Q: The target is a protein from Pseudomonadota annotated as an MFS transporter, possibly one domain of it: MGTAFEGVSTMNGPPPVDAAAFKNGMRRLAGAVCILTVRKGGMRAGLTATAVMSVSAQPPRLMVCMNRGVFAHDLLEVGGPLCVNVLGADSLGDARRFAGMVDGVIGDERFRRGAWRDGEAGAPVLDDALAAFECRVVEMIPASSHTMVLCEVVGLRTPGADEAAGRSGQPLVYFDGRFASIGEL

The starting design is a 70-residue minibinder: LELAIRYVRDQFSNGDLDFDDEVEIEAEYDPDDNRAYFKVERRRPGEEEAKTFYVYYDYDTGRLYLEREE

Predicted complex (target, then binder):
């Protein structure tokens, strides 16, 4: 028989962790480094990110998570273009530029270095990406400070053996505040 | 002006990689040249002093320009 307690109600469960603890934990989640690119009218933007997730193969869909306060978000719209450029380790320079880590390189100048071209779906594409997923935005779902952006993949580029000649082929990874790549074992 | 502020802030954001940079922006629109001028102070964790950037957005070109940094 259980113990009688005066006025005890069912607890709602533990409170959420604080933001500092959350950020520290997320740094332990190794992520494949991508550059997300968008275009609307005559404006283009991009940002270095790891918040990319496969959703389904049929139909071919992925999800990205984008801060509502950044300029690239202002260029998003349902039916509009978005490209996920998956970076190889040789593209560290591109990753640093689009993450604001190269002082003095701002705005459209970020696209004037590296192998950027206009993609057929409308968003900028990095020619030497390990994979470039050219997407159309299907749905934009508010999620606190961010928007979850559901995308349908309408174009996909993966370099063939000839195009990859002379490249390591290793992914660019972000872990514990540092860029890295992968090793065996 | 709000869009231009977000555009400038975005240039000093590291996406979802590092949320610890602190960025302060002072902005002023000049109708004589149709530009918004920005003083951007960025402080990174572990750095003793902020770095300052002077940037403008030209509404005629739709582009950002770096004037100088300190």
């Amino acid at each position: 028989m259980g113990t009688a307690f005066e006025g005890v109600s069912t607890m709602n469960g533990p409170p959420p962790v604080d933001a500092a603890a959350f950020k520290n934990g997320m740094r332990r989640l190794a992520g494949a480094v991508c550059i997300l690119t968008v275009r609307k009218g005559g404006m283009r933007a991009g940002l270095t990110a790891t918040a990319v997730m496969s959703v389904s193969a049929q139909p071919p869909r992925l999800m990205v998570c984008m801060n509502r306060g950044v300029f690239a978000h202002d260029l998003l719209e349902v039916g509009g273009p978005l490209c996920v450029n998956v970076l190889g380790a040789d593209s560290l320079g591109d990753a640093r530029r689009f993450a604001g880590m190269v002082d003095g390189v701002i705005g459209d100048e970020r696209f004037r270095r590296g192998a950027w071209r206009d993609g057929e779906a409308g968003a900028p594409v990095l020619d030497d990406a390990l994979a470039a997923f050219e997407c159309r935005v299907v749905e934009m779902i508010p999620a606190s400070s961010h928007t979850m952006v559901l995308c349908e993949v309408v174009g996909l580029r993966t370099p063939g053996a000839d195009e990859a000649a002379g490249r390591s082929g290793q992914p660019l990874v972000y872990f514990d505040g540092r860029f890295a790549s992968i090793g065996e074992l | 002006l709000e869009l231009a502020i977000r555009y400038v802030r975005d240039q000093f954001s590291n996406g979802d990689l590092d949320f610890d940079d602190e960025v302060e922006i002072e902005a002023e629109y000049d109708p004589d040249d149709n530009r918004a001028y920005f003083k951007v102070e960025r402080r990174r964790p572990g750095e003793e002093e902020a770095k300052t950037f002077y940037v403008y957005y030209d509404y005629d070109t739709g582009r950002l320009y770096l004037e100088r940094e300190e």

How does it sit on the target?

A: All structures and outcomes here are computed predictions about the interface, not measurements. The binder's first helix lies against target Phe71, Asp74 and Gly107, and the following loop reaches target Thr48 and Tyr174. Its strands face the target loop carrying Asp103, Gly104 and Ile106. Each trial makes swaps in the parent, the best binder design so far.

Q: Binder Asp10 rests against target Val70 and Phe71, while binder Leu64 grazes target Ile106. Is Asp10Ile+Leu64Gln a gain or a loss for binding?

A: A large predicted loss. No reliable pose emerges, so neither swap can be singled out.

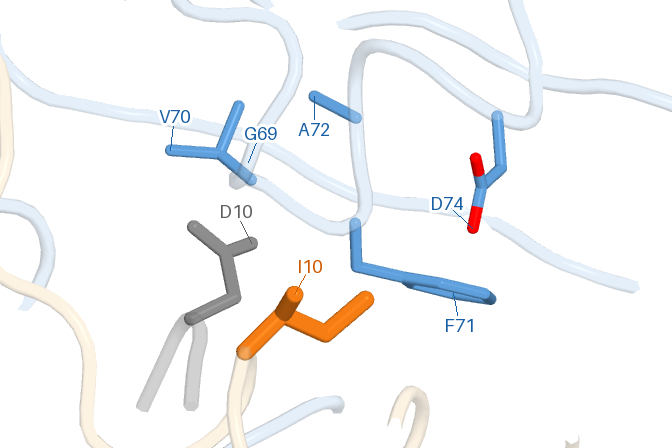
Asp10Ile near target Val70 and Phe71, with the old side chain gray, the new one orange and target residues blue. Each close-up shows one of several predicted models, with close polar atoms joined by dashes; the description keeps to bonds found in a majority of the models.

Q: Binder Tyr65 only brushes target Ile106. Does Tyr65Arg make a better binder?

A: No, it is predicted to be about the same, so the parent stays. Arginine also just brushes that residue, suggesting a peripheral position.

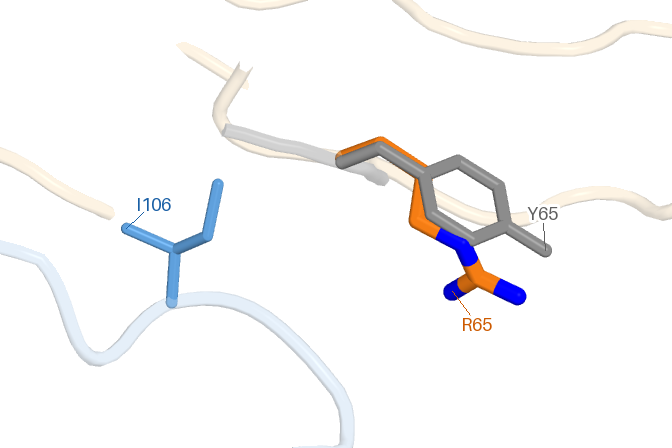
Tyr65Arg beside target Ile106.

Q: Binder Tyr7 lies against target Met43, Phe71 and Gly107. Does Tyr7Phe retain less affinity than the parent?

A: Yes, predicted affinity falls, and the pose becomes uncertain. Only the hydroxyl is removed, so it probably matters, although the starting contacts do not show why.

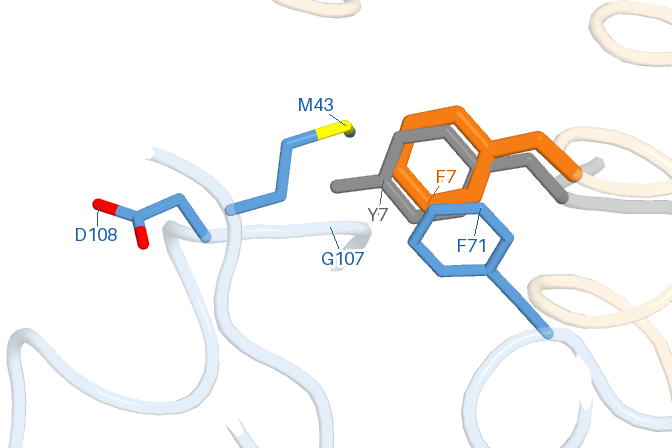
Tyr7Phe with target Met43, Phe71 and Gly107.

Q: Binder Gln11 touches target Ile106 and hydrogen-bonds to the target's Gly107 backbone, while its own backbone bonds to target Arg110. How does Gln11Asn affect the favorability of binding?

A: It is essentially unaffected in the model, and the parent stays. The shorter amide keeps the contacts with target Ile106 and Gly107, which may suffice. The bond to target Arg110 goes, while binder Ser13 gains a backbone bond with target Gly100.

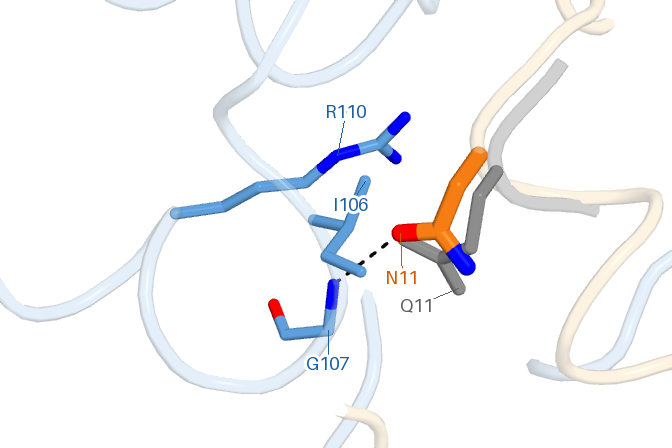
Gln11Asn with target Ile106, Gly107 and Arg110.

Q: Binder Asp16, in the loop, touches target Ala49 and hydrogen-bonds to target Thr50 and Ala51. Does Asp16Gln bind less well than the parent?

A: No, about as well by prediction, and it is not adopted. Glutamine bonds instead to the backbone of target Thr48, Cys65 and Asn67, apparently an even trade.

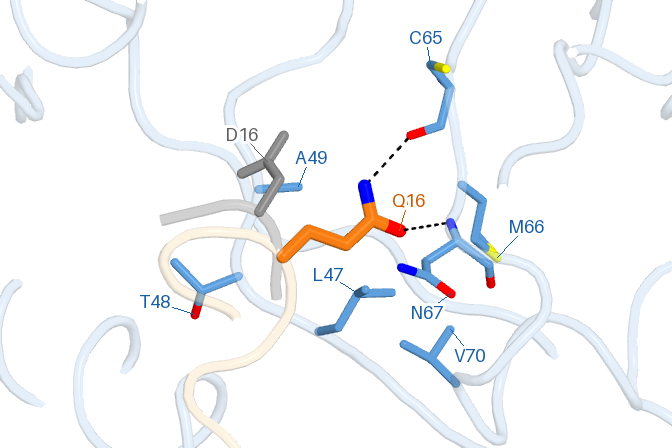
Asp16Gln among target Thr48, Ala49, Cys65 and Asn67.

Q: Binder Arg6 touches target Gly69 and forms a salt bridge with target Asp74; binder Glu69 sits near the like-charged target Asp103. Is Arg6Asn+Glu69Arg a gain or a loss?

A: A predicted wash, so the parent stays. Binder Asn6 only grazes target Gly69, and binder Arg69 finds no steady partner. Relief of repulsion may offset the lost bridge.

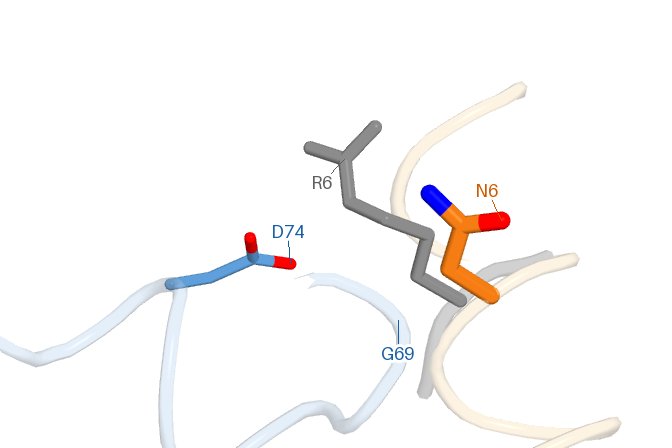
Arg6Asn near target Gly69 and Asp74.

Q: Binder Gln11 meets target Ile106, Gly107 and Arg110, and binder Arg44 bonds to the target's Gly100 backbone. Does Gln11Val+Arg44Glu improve the binder?

A: No, it is predicted to be worse, with no dependable pose. Valine's side chain cannot hydrogen-bond, and glutamate may be repelled by target Asp103; either could contribute.

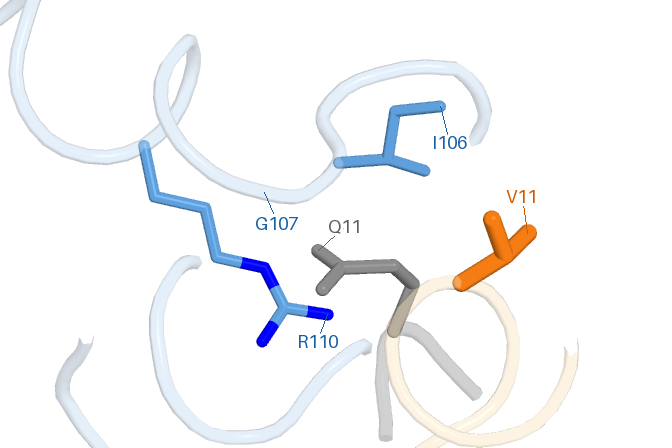
Gln11Val with target Ile106, Gly107 and Arg110.

Q: Binder Gln11 has those same partners, and binder Phe53 leans on target Asp103. Does Gln11Asp+Phe53Asn retain less affinity?

A: Yes, less is predicted, and its placement is uncertain. Aspartate lacks the hydrogen-bond donor that glutamine and the tolerated asparagine share, but losing the aromatic ring could also be responsible.

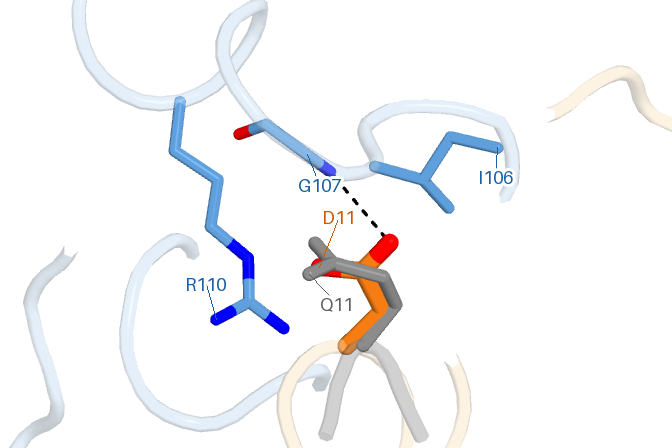
Gln11Asp with target Ile106, Gly107 and Arg110.

Q: Binder Arg6 pairs with target Asp74, and binder Asp20 with target Arg27. What does Arg6His+Asp20Thr do to the favorability of binding?

A: It goes down in the prediction, leaving no trustworthy pose. Giving up both salt bridges together is a plausible cause.

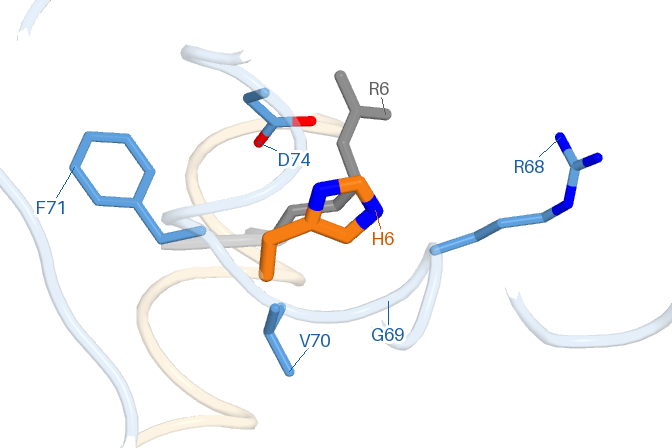
Arg6His near target Gly69, Phe71 and Asp74.

Q: Binder Phe19 rests on target Lys23, and binder Glu69 is still near target Asp103. Does Phe19Asn+Glu69Tyr bind less well?

A: No, it is predicted to bind better and becomes the parent. Binder Asn19 has no steady contact, while binder Tyr69 lies against target Asp103 and Gly104. Replacing charge repulsion with packing probably helps, though neither swap is tested alone.

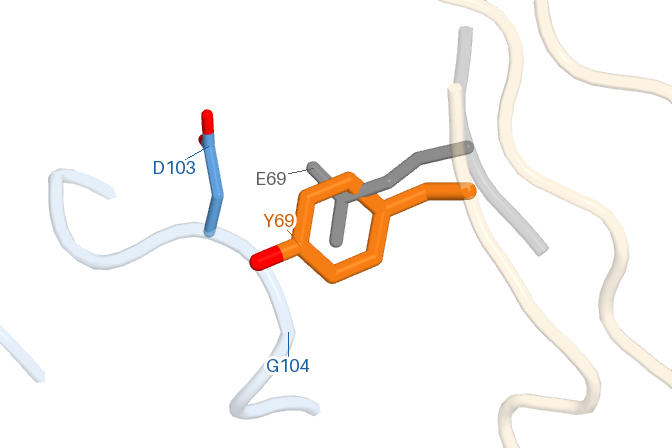
Glu69Tyr beside target Asp103 and Gly104.

Q: Binder Gly62, on the fourth strand, scarcely reaches target Met43. Is Gly62Arg a gain or a loss?

A: A predicted gain, and it is carried forward. Arginine lies along target Met43 and hydrogen-bonds to the target's Gly41 backbone. Its long stem and polar tip seem to suit a surface that glycine leaves open.

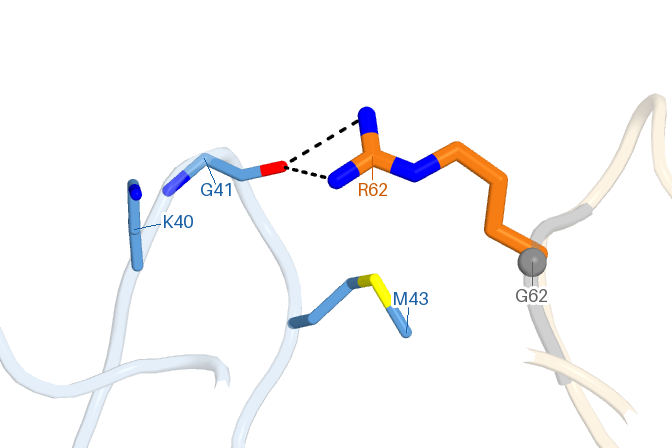
Gly62Arg with target Lys40, Gly41 and Met43.

Q: Binder Arg62 now meets target Gly41 and Met43, while binder Asn19 has no steady partner. Does Asn19Asp+Arg62Tyr make a better binder?

A: No, a worse one by prediction. Tyrosine keeps the contact with target Met43 but loses the backbone bond, which may explain the drop. Binder Asp19 also lacks a partner, though its charge could matter.

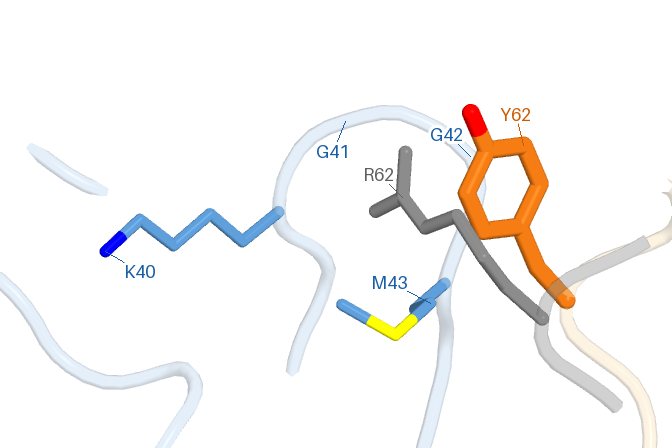
Arg62Tyr with target Gly41 and Met43.

Q: Binder Gln11 contacts target Ile106, Gly107 and Arg110, and binder Phe53 touches target Asp103. Does Gln11Glu+Phe53Tyr retain less affinity than the parent?

A: Yes, computed affinity falls. Yet glutamate gains a salt bridge with target Arg110, and tyrosine a hydrogen bond to target Asp103, so the local contacts do not explain it. The helix may shift, since binder Leu3 loses target Phe71 and Asp74, and binder Tyr7 loses target Gly107.

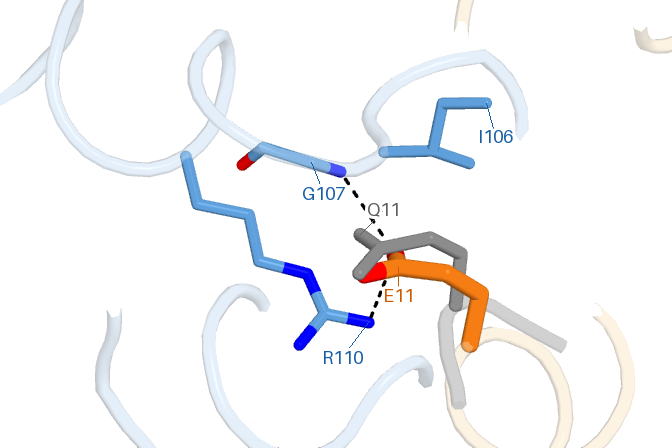
Gln11Glu with target Ile106, Gly107 and Arg110.

Q: Binder Arg6 bridges to target Asp74, and binder Asp16 now hydrogen-bonds to target His146. How does Arg6Ser+Asp16Asn affect the favorability of binding?

A: It goes down in the model. Serine hydrogen-bonds to target Asp74, and asparagine turns to the backbone of target Cys65 and Asn67. These may not repay the old contacts and the bonds lost elsewhere, including one to target Tyr174.

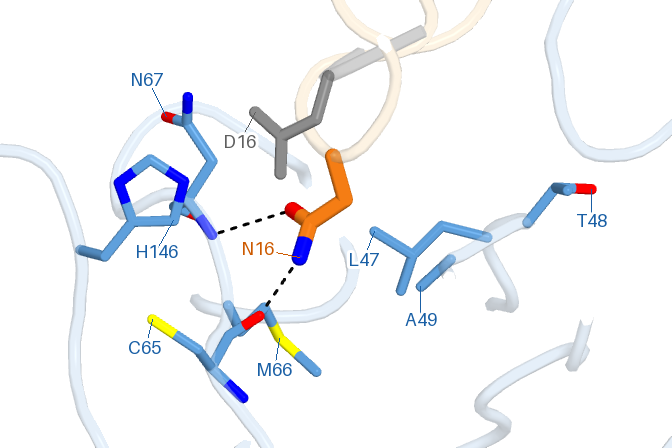
Asp16Asn among target Cys65, Asn67 and His146.

Q: Binder Asp16 bonds to target His146, and binder Arg42 forms a salt bridge with target Asp103. Does Asp16Gln+Arg42Lys bind less well?

A: Yes, far less well by prediction. Glutamine leaves target His146 for the backbone of target Cys65 and Asn67, while lysine trades the bridge for the target's Gly100 backbone. Asp16Gln alone makes little difference in the starting design, which casts suspicion on Arg42Lys, but the parent differs now, so that is uncertain.

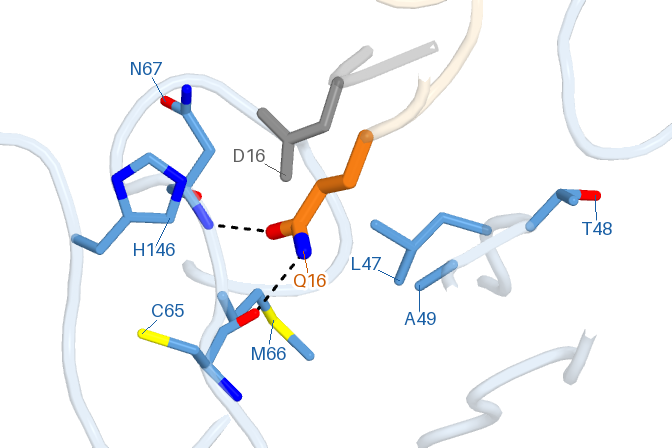
Asp16Gln among target Cys65, Asn67 and His146.

Q: Binder Asp21 has no steady contact, and binder Leu66 sits against target Gly104 and Ile106. Is Asp21Asn+Leu66Met a gain or a loss?

A: A computed gain, giving a new parent. Binder Asn21 stays free, and methionine keeps leucine's partners. Binder Leu64 now settles on target Ile106, and binder Asp20 pairs with target Lys23. A more flexible side chain or a less acidic loop might allow this fit.

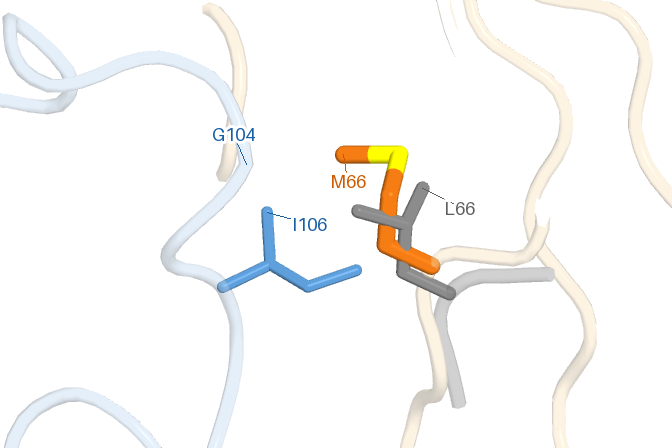
Leu66Met beside target Gly104 and Ile106.

Q: Binder Tyr7 lies against target Met43, Phe71 and Gly107; binder Asn14 skims target Thr48, Ala99 and Met101. Does Tyr7Asp+Asn14Glu improve the binder?

A: No, it is predicted to be far worse. Glutamate touches target Met101, while aspartate keeps only target Phe71 and sits near the negative target Asp74. Repulsion and loss of the ring probably unsettle the helix, whose Leu3 and Asp10 also lose packing.

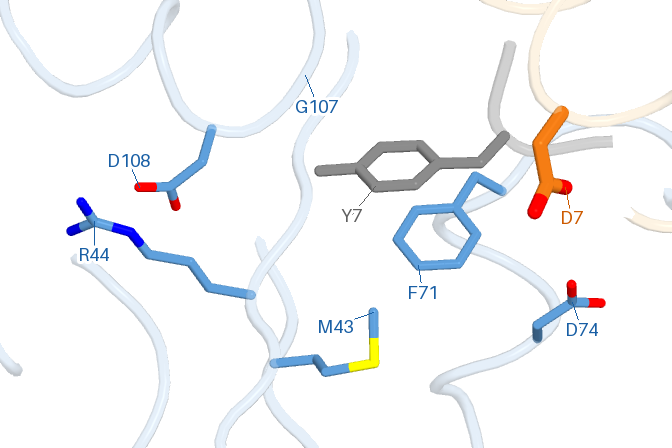
Tyr7Asp with target Met43, Phe71, Asp74 and Gly107.

Q: Binder Gly15 grazes target Leu47, and binder Val55 rests on target Ile106. Does Gly15Ser+Val55Ala retain less affinity?

A: No, it is predicted to hold more and becomes the parent. Serine only brushes target Lys23 and Asn67, and alanine scarcely reaches target Ile106, so their own contacts explain little. The loop may settle differently, as binder Asn14, Leu17 and Asn19 gain hydrogen bonds to target Thr48, Tyr174 and Ala99, respectively.

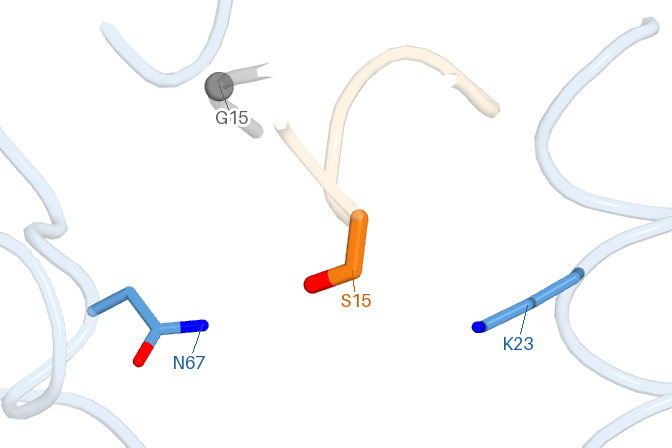
Gly15Ser near target Lys23 and Asn67, with the old binder laid onto the new pose.

Q: Which design comes out best overall?

A: The one carrying Gly15Ser+Phe19Asn+Asp21Asn+Val55Ala+Gly62Arg+Leu66Met+Glu69Tyr. It is predicted to bind far better than the start, with a confidently modelled interface. Its sequence is: LELAIRYVRDQFSNSDLDNDNEVEIEAEYDPDDNRAYFKVERRRPGEEEAKTFYAYYDYDTRRLYMERYE

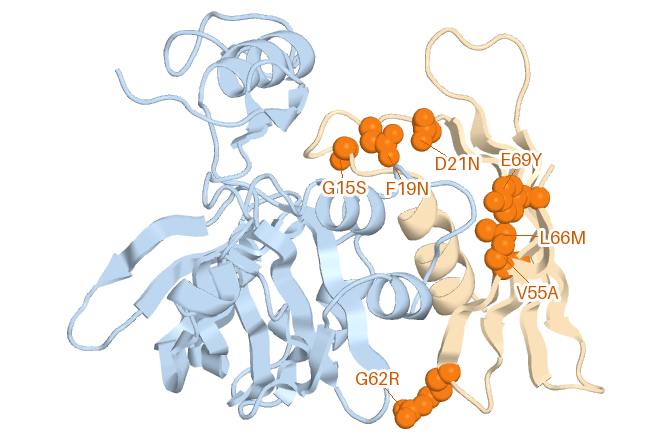
The final complex, with the target pale blue, the binder pale orange and side chains that differ from the start as orange spheres.

Q: What does this target want from a binder?

A: On the binder's helix, the predictions favor tyrosine at 7 against target Phe71 and Gly107, and a neutral amide at 11 for the target's Gly107 backbone. Binder Leu3, Arg6 and Asp10 complete that face. In the loop, the favored design sets binder Asp16 by target His146, binder Leu17 on target Thr48 and Tyr174, and binder Asp18 against target Arg27.

Around target Asp103, the predictions favor positive side chains, namely binder Arg42, Arg44 and Lys51, with aromatic rings at 53 and 69. They also favor nonpolar side chains at binder 64 and 66 over target Ile106, and arginine at 62 along target Met43, the only gain traced to a single swap.

They disfavor removing the hydroxyl of binder Tyr7. Less certainly, because the evidence comes from paired swaps, they disfavor acids near target Asp74 or Asp103, an acid or valine at binder 11, lysine at 42, and changing binder Asp10 and Leu64 to isoleucine and glutamine.